# Designing a nanobody against a LuxR family transcriptional regulator

The target is a LuxR family transcriptional regulator from Pseudomonadota: MNELAERPLFLNLSSPLSLREREVLRWSAQGKTSYEIGIILGLTERTINFHIAKSIMKLDASNKTHAVVKAVLLGLIVFA

The starting nanobody, numbered sequentially along its chain: QVQLVESGGGSVQAGGSLRLSCAASGSINIINSMGWYRQAPGKQRELVAAINRDGLIVYADFVKGRFTISRDNAKNTVYLQMNSLKPEDTAVYYCKAIQDGDPNGDDFETYWGQGTQVTVSS

Predicted structure:
Amino acid sequence: MNELAERPLFLNLSSPLSLREREVLRWSAQGKTSYEIGIILGLTERTINFHIAKSIMKLDASNKTHAVVKAVLLGLIVFA
Amino acid sequence: QVQLVESGGGSVQAGGSLRLSCAASGSINIINSMGWYRQAPGKQRELVAAINRDGLIVYADFVKGRFTISRDNAKNTVYLQMNSLKPEDTAVYYCKAIQDGDPNGDDFETYWGQGTQVTVSS
Repeated sequence: MNELAERPLFLNLSSPLSLREREVLRWSAQGKTSYEIGIILGLTERTINFHIAKSIMKLDASNKTHAVVKAVLLGLIVFA
Repeated sequence: QVQLVESGGGSVQAGGSLRLSCAASGSINIINSMGWYRQAPGKQRELVAAINRDGLIVYADFVKGRFTISRDNAKNTVYLQMNSLKPEDTAVYYCKAIQDGDPNGDDFETYWGQGTQVTVSS
């Protein structure tokens, strides 16, 4: 059994943000706090903050505002 | 499969009141959040209010105390009491529900109602 196929060749560079991360940033772009986003999505505030922190890291951003702007510019979320 | 049915829409004069209801039925598990959204012609759908299963609430800024969301968990029903209605509140009002889908924690199921028309004349 040979499971050592080269991982880089099957590694698909899909969206850097998960569906949950994109949804959280979209609400953030509309000015909602993590507390409010938790209520809207039926998740805890802590879970929302976790997704924001992951988004900041994945986008190499300095903070939430910067991550939101980067996500819009990259087409990962739509700002209305 | 969850179905959401809105009721209570209609026409009122400015300053009037309406009470919207939305009942969820079907294969209900745990509905973590319910909410009301509205869409006027030519505009994007926007949040009006949301309530989670613990009874915590978010209102849009334009509500300014005029609307009250509430939830009856036993009936899987969400309500929107709309007071002091203005012509700018004219829109189709949609109910939304979010249910746990995947017990592994990263998935949820979003359901929308078909909408109920609210018309506020001056």

All structures and binding effects here are computational predictions, not laboratory measurements.

## Candidate 1

Problem. Give a verdict on threonine in place of the binder's Ile57: is predicted binding tighter, looser or the same?

Solution. Tighter, and this becomes the running best. Both side chains at this CDR2 position only graze the target's Ile39, so local contacts do not explain the gain. Elsewhere, the binder's Asp106 now packs against the target's Arg20.

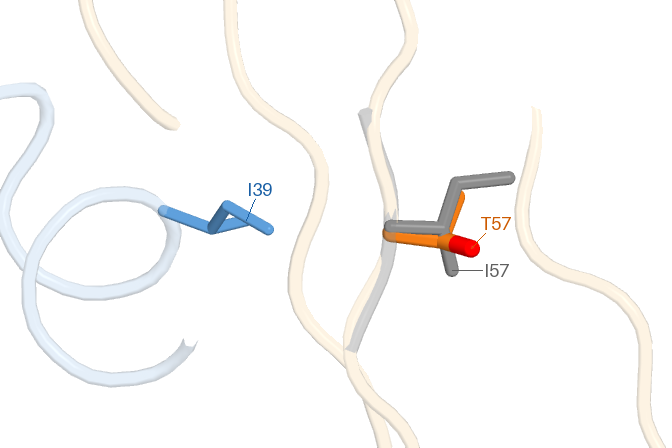
Threonine (orange) in place of Ile57 (gray), with the target's Ile39 (blue). These views use one predicted model apiece and draw its polar contacts as dashes; a bond that most other predictions lack is treated as absent in the text.

## Candidate 2

Problem. With isoleucine in place of Asn52 and histidine in place of Phe108, is the binder predicted to outperform the running best?

Solution. No, it underperforms badly. Asn52 in CDR2 rests on the target's Ile39, and Phe108 in CDR3 on its Arg20. The variant cannot be placed reliably, and either mutation could be responsible.

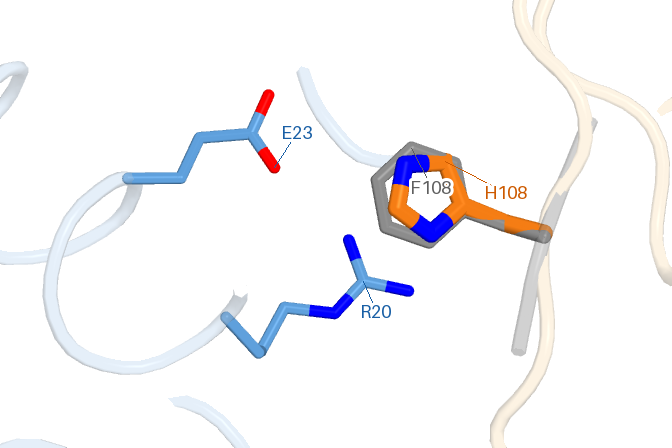
Histidine in place of Phe108, overlaid on the earlier pose, with target Arg20 and Glu23.

## Candidate 3

Problem. Would you expect lysine in place of Phe108 to destabilise the complex?

Solution. No, predicted stability stays about the same, and Phe108 remains. Lysine only brushes the target's Arg20, Gly42 and Leu43. The binder also loses Asn104's hydrogen bond to target Thr47 and Asp106's packing on target Arg20, suggesting that these contacts contribute little here.

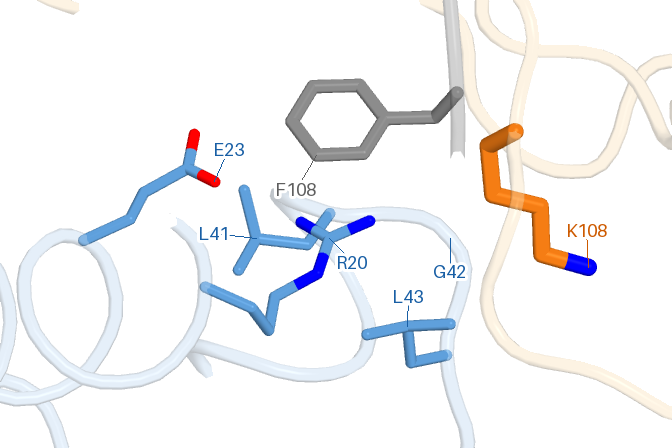
Lysine in place of Phe108, with target Arg20, Glu23, Leu41, Gly42 and Leu43.

## Candidate 4

Problem. True or false: valine in place of Leu56, tryptophan in place of Thr57 and tyrosine in place of Asp106 weaken predicted binding.

Solution. True, by a wide margin. No dependable pose emerges. The mutations shorten a side chain lying on the target's Tyr35 and Ile39, add bulk beside it, and remove a negative charge near the target's Arg20. Their effects cannot be separated.

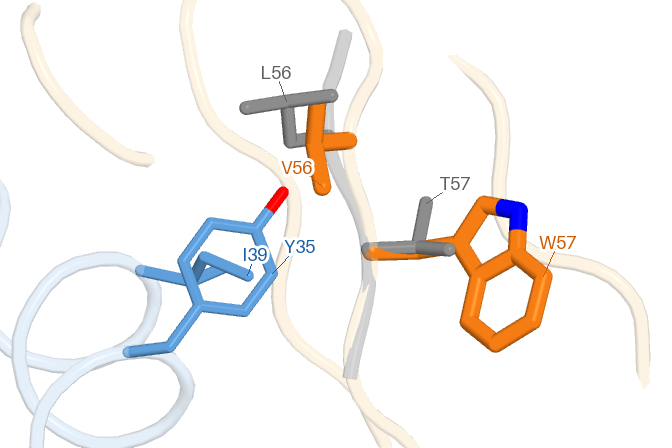
Valine in place of Leu56 and tryptophan in place of Thr57, with target Tyr35 and Ile39.

## Candidate 5

Problem. Is the binder expected to keep, gain or lose binding with serine in place of Asn104?

Solution. It is likely to keep it, leaving the running best unchanged. Asparagine in CDR3 hydrogen-bonds to the target's Thr47, whereas the shorter serine merely skims its His51. The binder's Asp106 again stops packing on target Arg20. Both contacts appear dispensable.

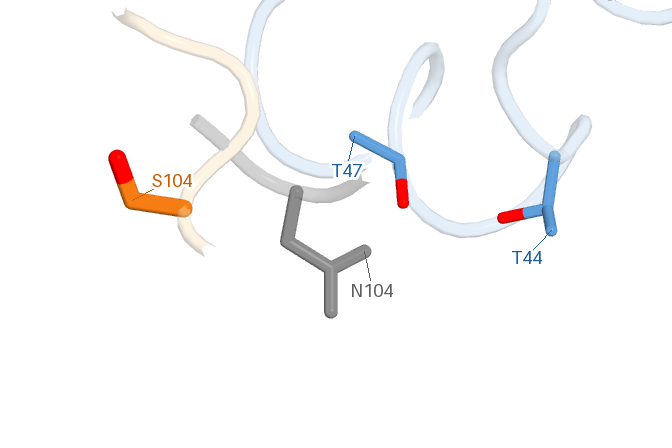
Serine in place of Asn104, with target Thr44 and Thr47.

## Candidate 6

Problem. Consider isoleucine in place of Val58, leucine in place of Gly105 and proline in place of Asp106: is predicted binding tighter, looser or the same?

Solution. Much looser, with no trustworthy pose. Val58 in CDR2 fits against the target's Glu36, Ile39 and Ile40, while the other two sit by its Arg20. Exchanging flexible glycine and adding rigid proline may distort CDR3, though crowding at position 58 is also possible.

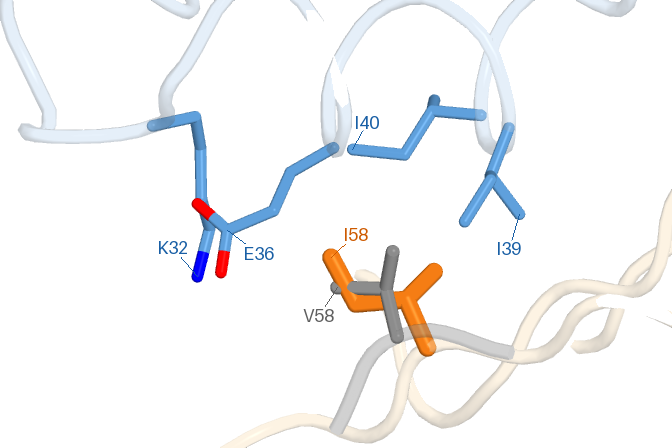
Isoleucine in place of Val58, with target Lys32, Glu36, Ile39 and Ile40.

## Candidate 7

Problem. Do tryptophan in place of Leu56, threonine in place of Asn104 and asparagine in place of Asp106 give better predicted binding than the running best?

Solution. No, far worse. Tryptophan keeps leucine's contacts with the target's Tyr35 and Ile39. However, position 104 loses its bond to target Thr47, and position 106 leaves target Arg20, only grazing His51. Every candidate replacing Asp106 has fared very poorly, which hints that its charge matters, but it never changes alone.

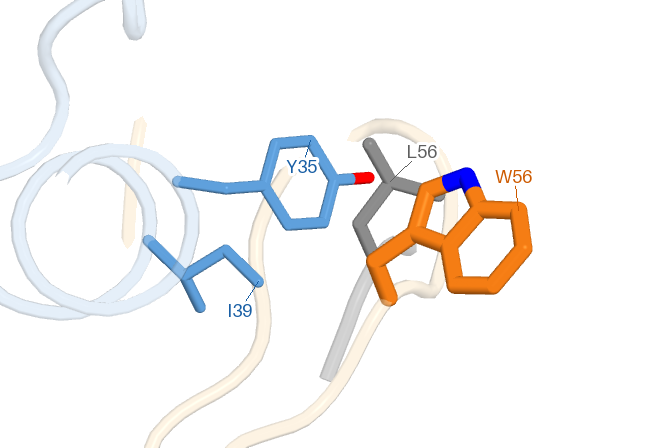
Tryptophan in place of Leu56, with target Tyr35 and Ile39.

## Candidate 8

Problem. Would you expect aspartate in place of Asn104 and tryptophan in place of Phe108 to destabilise the complex?

Solution. No, the complex is likely stabilised, and both mutations join the running best. Where phenylalanine packs only on the target's Arg20, tryptophan also covers its Glu23, Leu41 and Leu43. The indole NH, which phenylalanine lacks, can supply the new hydrogen bond to target Glu23.

The binder's Asp104 makes no lasting contact, and its Leu56 slips off target Tyr35. Tryptophan is therefore the likelier contributor, although it is not tested alone.

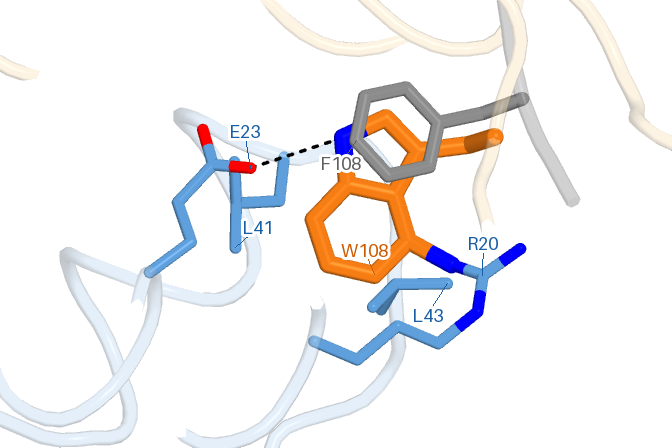
Tryptophan in place of Phe108, with target Arg20, Glu23, Leu41 and Leu43.

## Candidate 9

Problem. True or false: serine in place of Asn32, lysine in place of Leu56 and asparagine in place of Asp100 weaken predicted binding.

Solution. False; predicted binding tightens, and all three are carried forward. Serine in CDR1 still packs on the target's Gly42 and adds a hydrogen bond to its backbone. Lysine, with its long aliphatic stem, lies on target Ile39 as leucine did. Position 100 in CDR3, previously without steady contact, now brushes target Gly42 and Leu43.

Further along CDR3, Pro103's backbone gains hydrogen bonds to target Thr44 and Thr47, and Asp104 bonds to target Thr44. The loop seems better seated, but no single mutation can be credited.

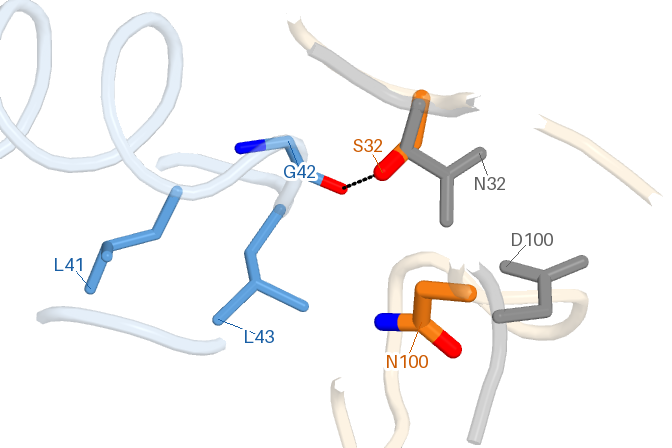
Serine in place of Asn32 and asparagine in place of Asp100, with target Leu41, Gly42 and Leu43.

## Candidate 10

Problem. Should lysine in place of Gln99 and leucine in place of Gly101 keep, raise or lower predicted binding?

Solution. They likely keep it, and neither is adopted. Neither CDR3 position holds a target contact before or after. The binder's Asn100 gains hydrogen bonds to target Arg20 and the Leu41 backbone and packs on target Leu43, while binder Ser32 and Pro103 lose their hydrogen bonds. The exchange apparently evens out.

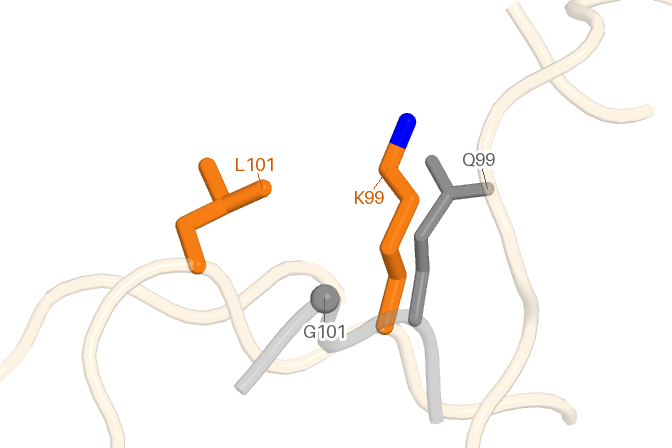
Lysine in place of Gln99 and leucine in place of Gly101, with no target residue close enough to draw.

## Candidate 11

Problem. Give a verdict on valine in place of Asn100 and asparagine in place of Asp102: tighter, looser or the same predicted binding?

Solution. About the same, so the running best stands. Valine skims the target's Gly42 and Leu43 just as asparagine does, and position 102 loses a faint touch on that leucine. Hydrogen bonds from binder Pro103 to target Thr44 and binder Asp104 to target Thr47 disappear with little apparent cost.

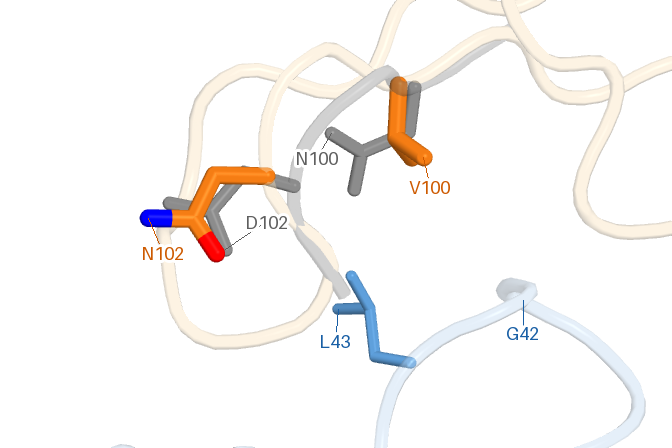
Valine in place of Asn100 and asparagine in place of Asp102, with target Gly42 and Leu43.

## Candidate 12

Problem. With valine in place of Ala50 and phenylalanine in place of Val58, is the binder predicted to outperform the running best?

Solution. No, it underperforms. Position 50 in CDR2 now reaches the target's Ile39 as well as Ile40. Position 58 keeps target Glu36 and exchanges Ile39 for Lys32 and Ile40, while the binder's Pro103 loses its bond to target Thr44. The added bulk may disturb an already snug fit.

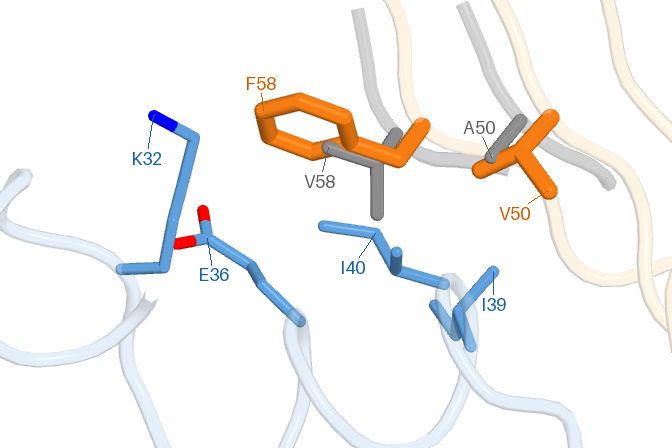
Valine in place of Ala50 and phenylalanine in place of Val58, with target Lys32, Glu36, Ile39 and Ile40.

## Candidate 13

Problem. Would you expect leucine in place of Gly101, on its own, to destabilise the complex?

Solution. No, predicted stability is about level, and glycine stays. Leucine finds no steady partner. As in candidate 10, the binder's Asn100 gains hydrogen bonds to target Arg20 and Leu41 while binder Ser32 and Pro103 lose theirs, so this mutation appears sufficient for that rearrangement. The binder's Asp104 backbone also bonds to target His51.

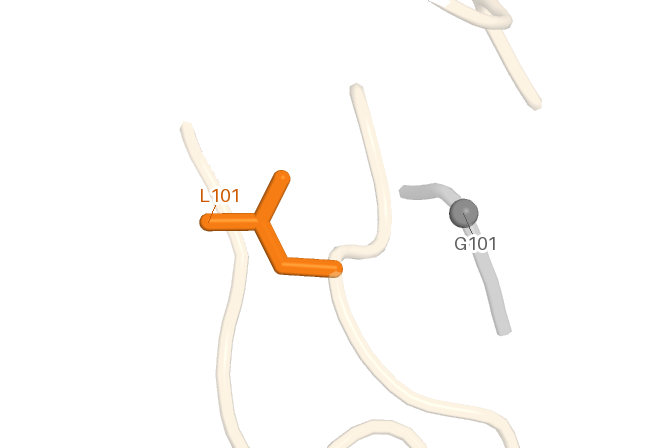
Leucine in place of Gly101, with the earlier binder overlaid on the new pose and no target residue close enough to draw.

## Candidate 14

Problem. True or false: proline in place of Thr57, alanine in place of Val58 and alanine in place of Asp104 weaken predicted binding.

Solution. False; it is roughly equal, and none is retained. Proline still grazes the target's Ile39, and Ala58 preserves packing on target Glu36 and Ile39. Ala104 gives up aspartate's hydrogen bonds to target Thr44 and Thr47 and its salt bridge with Arg46. The binder's Ser32 and Pro103 also lose their hydrogen bonds, while its Tyr59 backbone gains one to target Lys32. The lost polar contacts may be worth little, or be offset.

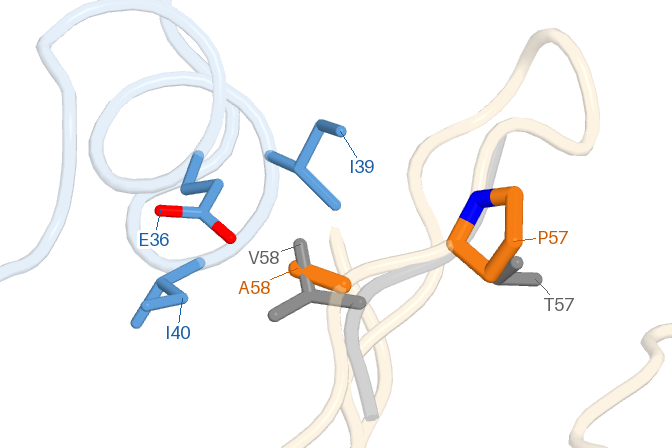
Proline in place of Thr57 and alanine in place of Val58, with target Glu36, Ile39 and Ile40.

## Candidate 15

Problem. Is the binder expected to keep, gain or lose binding with serine in place of Asn29?

Solution. It is likely to keep it, and Asn29 stays. Neither side chain at this CDR1 position engages the target, which probably explains the indifference.

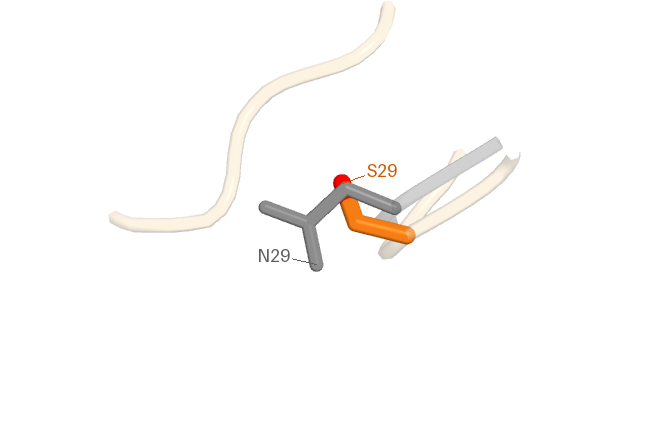
Serine in place of Asn29, with no target residue close enough to draw.

## Candidate 16

Problem. Consider leucine in place of Lys96 and leucine in place of Thr110: is predicted binding tighter, looser or the same?

Solution. Looser, so both are dropped. Lys96 in CDR3 lightly touches the target's Glu23, Ile40 and Leu41; leucine loses these contacts and the positive charge near that glutamate. Position 110 makes no steady contact either way. The binder's Pro103 and Asp104 also lose their bonds to target Thr44. Lost charge complementarity is a plausible but unisolated cause.

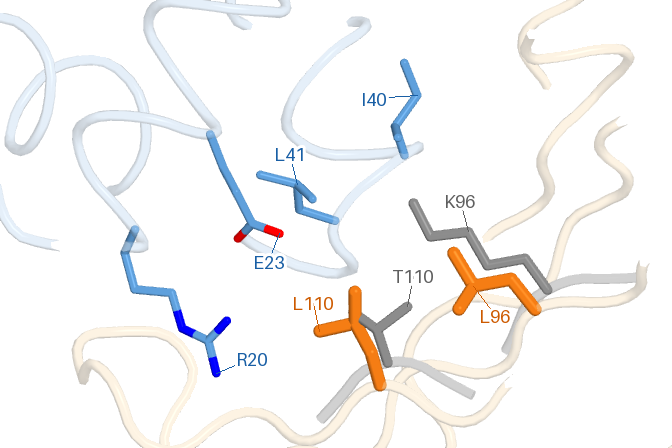
Leucine in place of both Lys96 and Thr110, with target Arg20, Glu23, Ile40 and Leu41.

## What the target wants

The best design is candidate 9, predicted to bind far better than the start, with a confidently modelled interface: QVQLVESGGGSVQAGGSLRLSCAASGSINIISSMGWYRQAPGKQRELVAAINRDGKTVYADFVKGRFTISRDNAKNTVYLQMNSLKPEDTAVYYCKAIQNGDPDGDDWETYWGQGTQVTVSS

It carries the mutations of candidates 1, 8 and 9: Ser32, Lys56, Thr57, Asn100, Asp104 and Trp108.

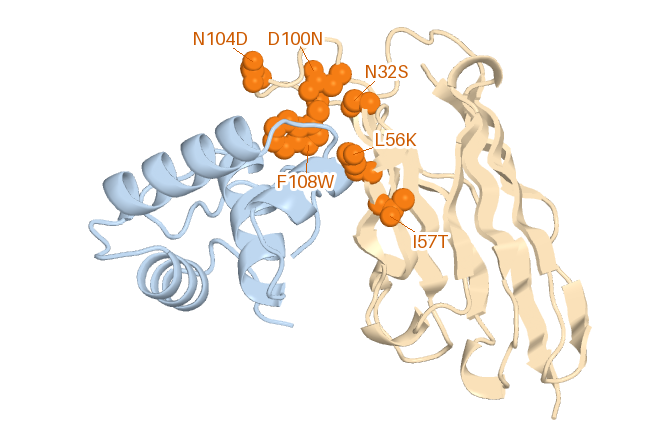
The final complex, with the target pale blue, the binder pale orange and mutated side chains as orange spheres.

The predictions favor close packing on the target's hydrophobic helical surface. The binder's Tyr37 and Leu47 cover target Trp27, and its Ile98 meets target Leu41. Binder Ala50, Asn52, Lys56 and Val58 lie along target Ile39 and Ile40, with compact side chains preferred at 50 and 58. Small hydroxyl side chains at binder positions 32 and 33 suit the target backbone at Ile39, Ile40 and Gly42.

In CDR3, they favor tryptophan at 108, a large ring that can bond to target Glu23, and aspartates at 106 and 107 by target Arg20, with Asp107 forming a salt bridge. The binder's Pro103 and Asp104 engage target Thr44, Arg46 and Thr47, though these contacts seem negotiable.

On evidence from combined mutations, the predictions argue against enlarging binder positions 50 and 58, replacing Asp106, or putting hydrophobic residues in place of Asn52 and Lys96.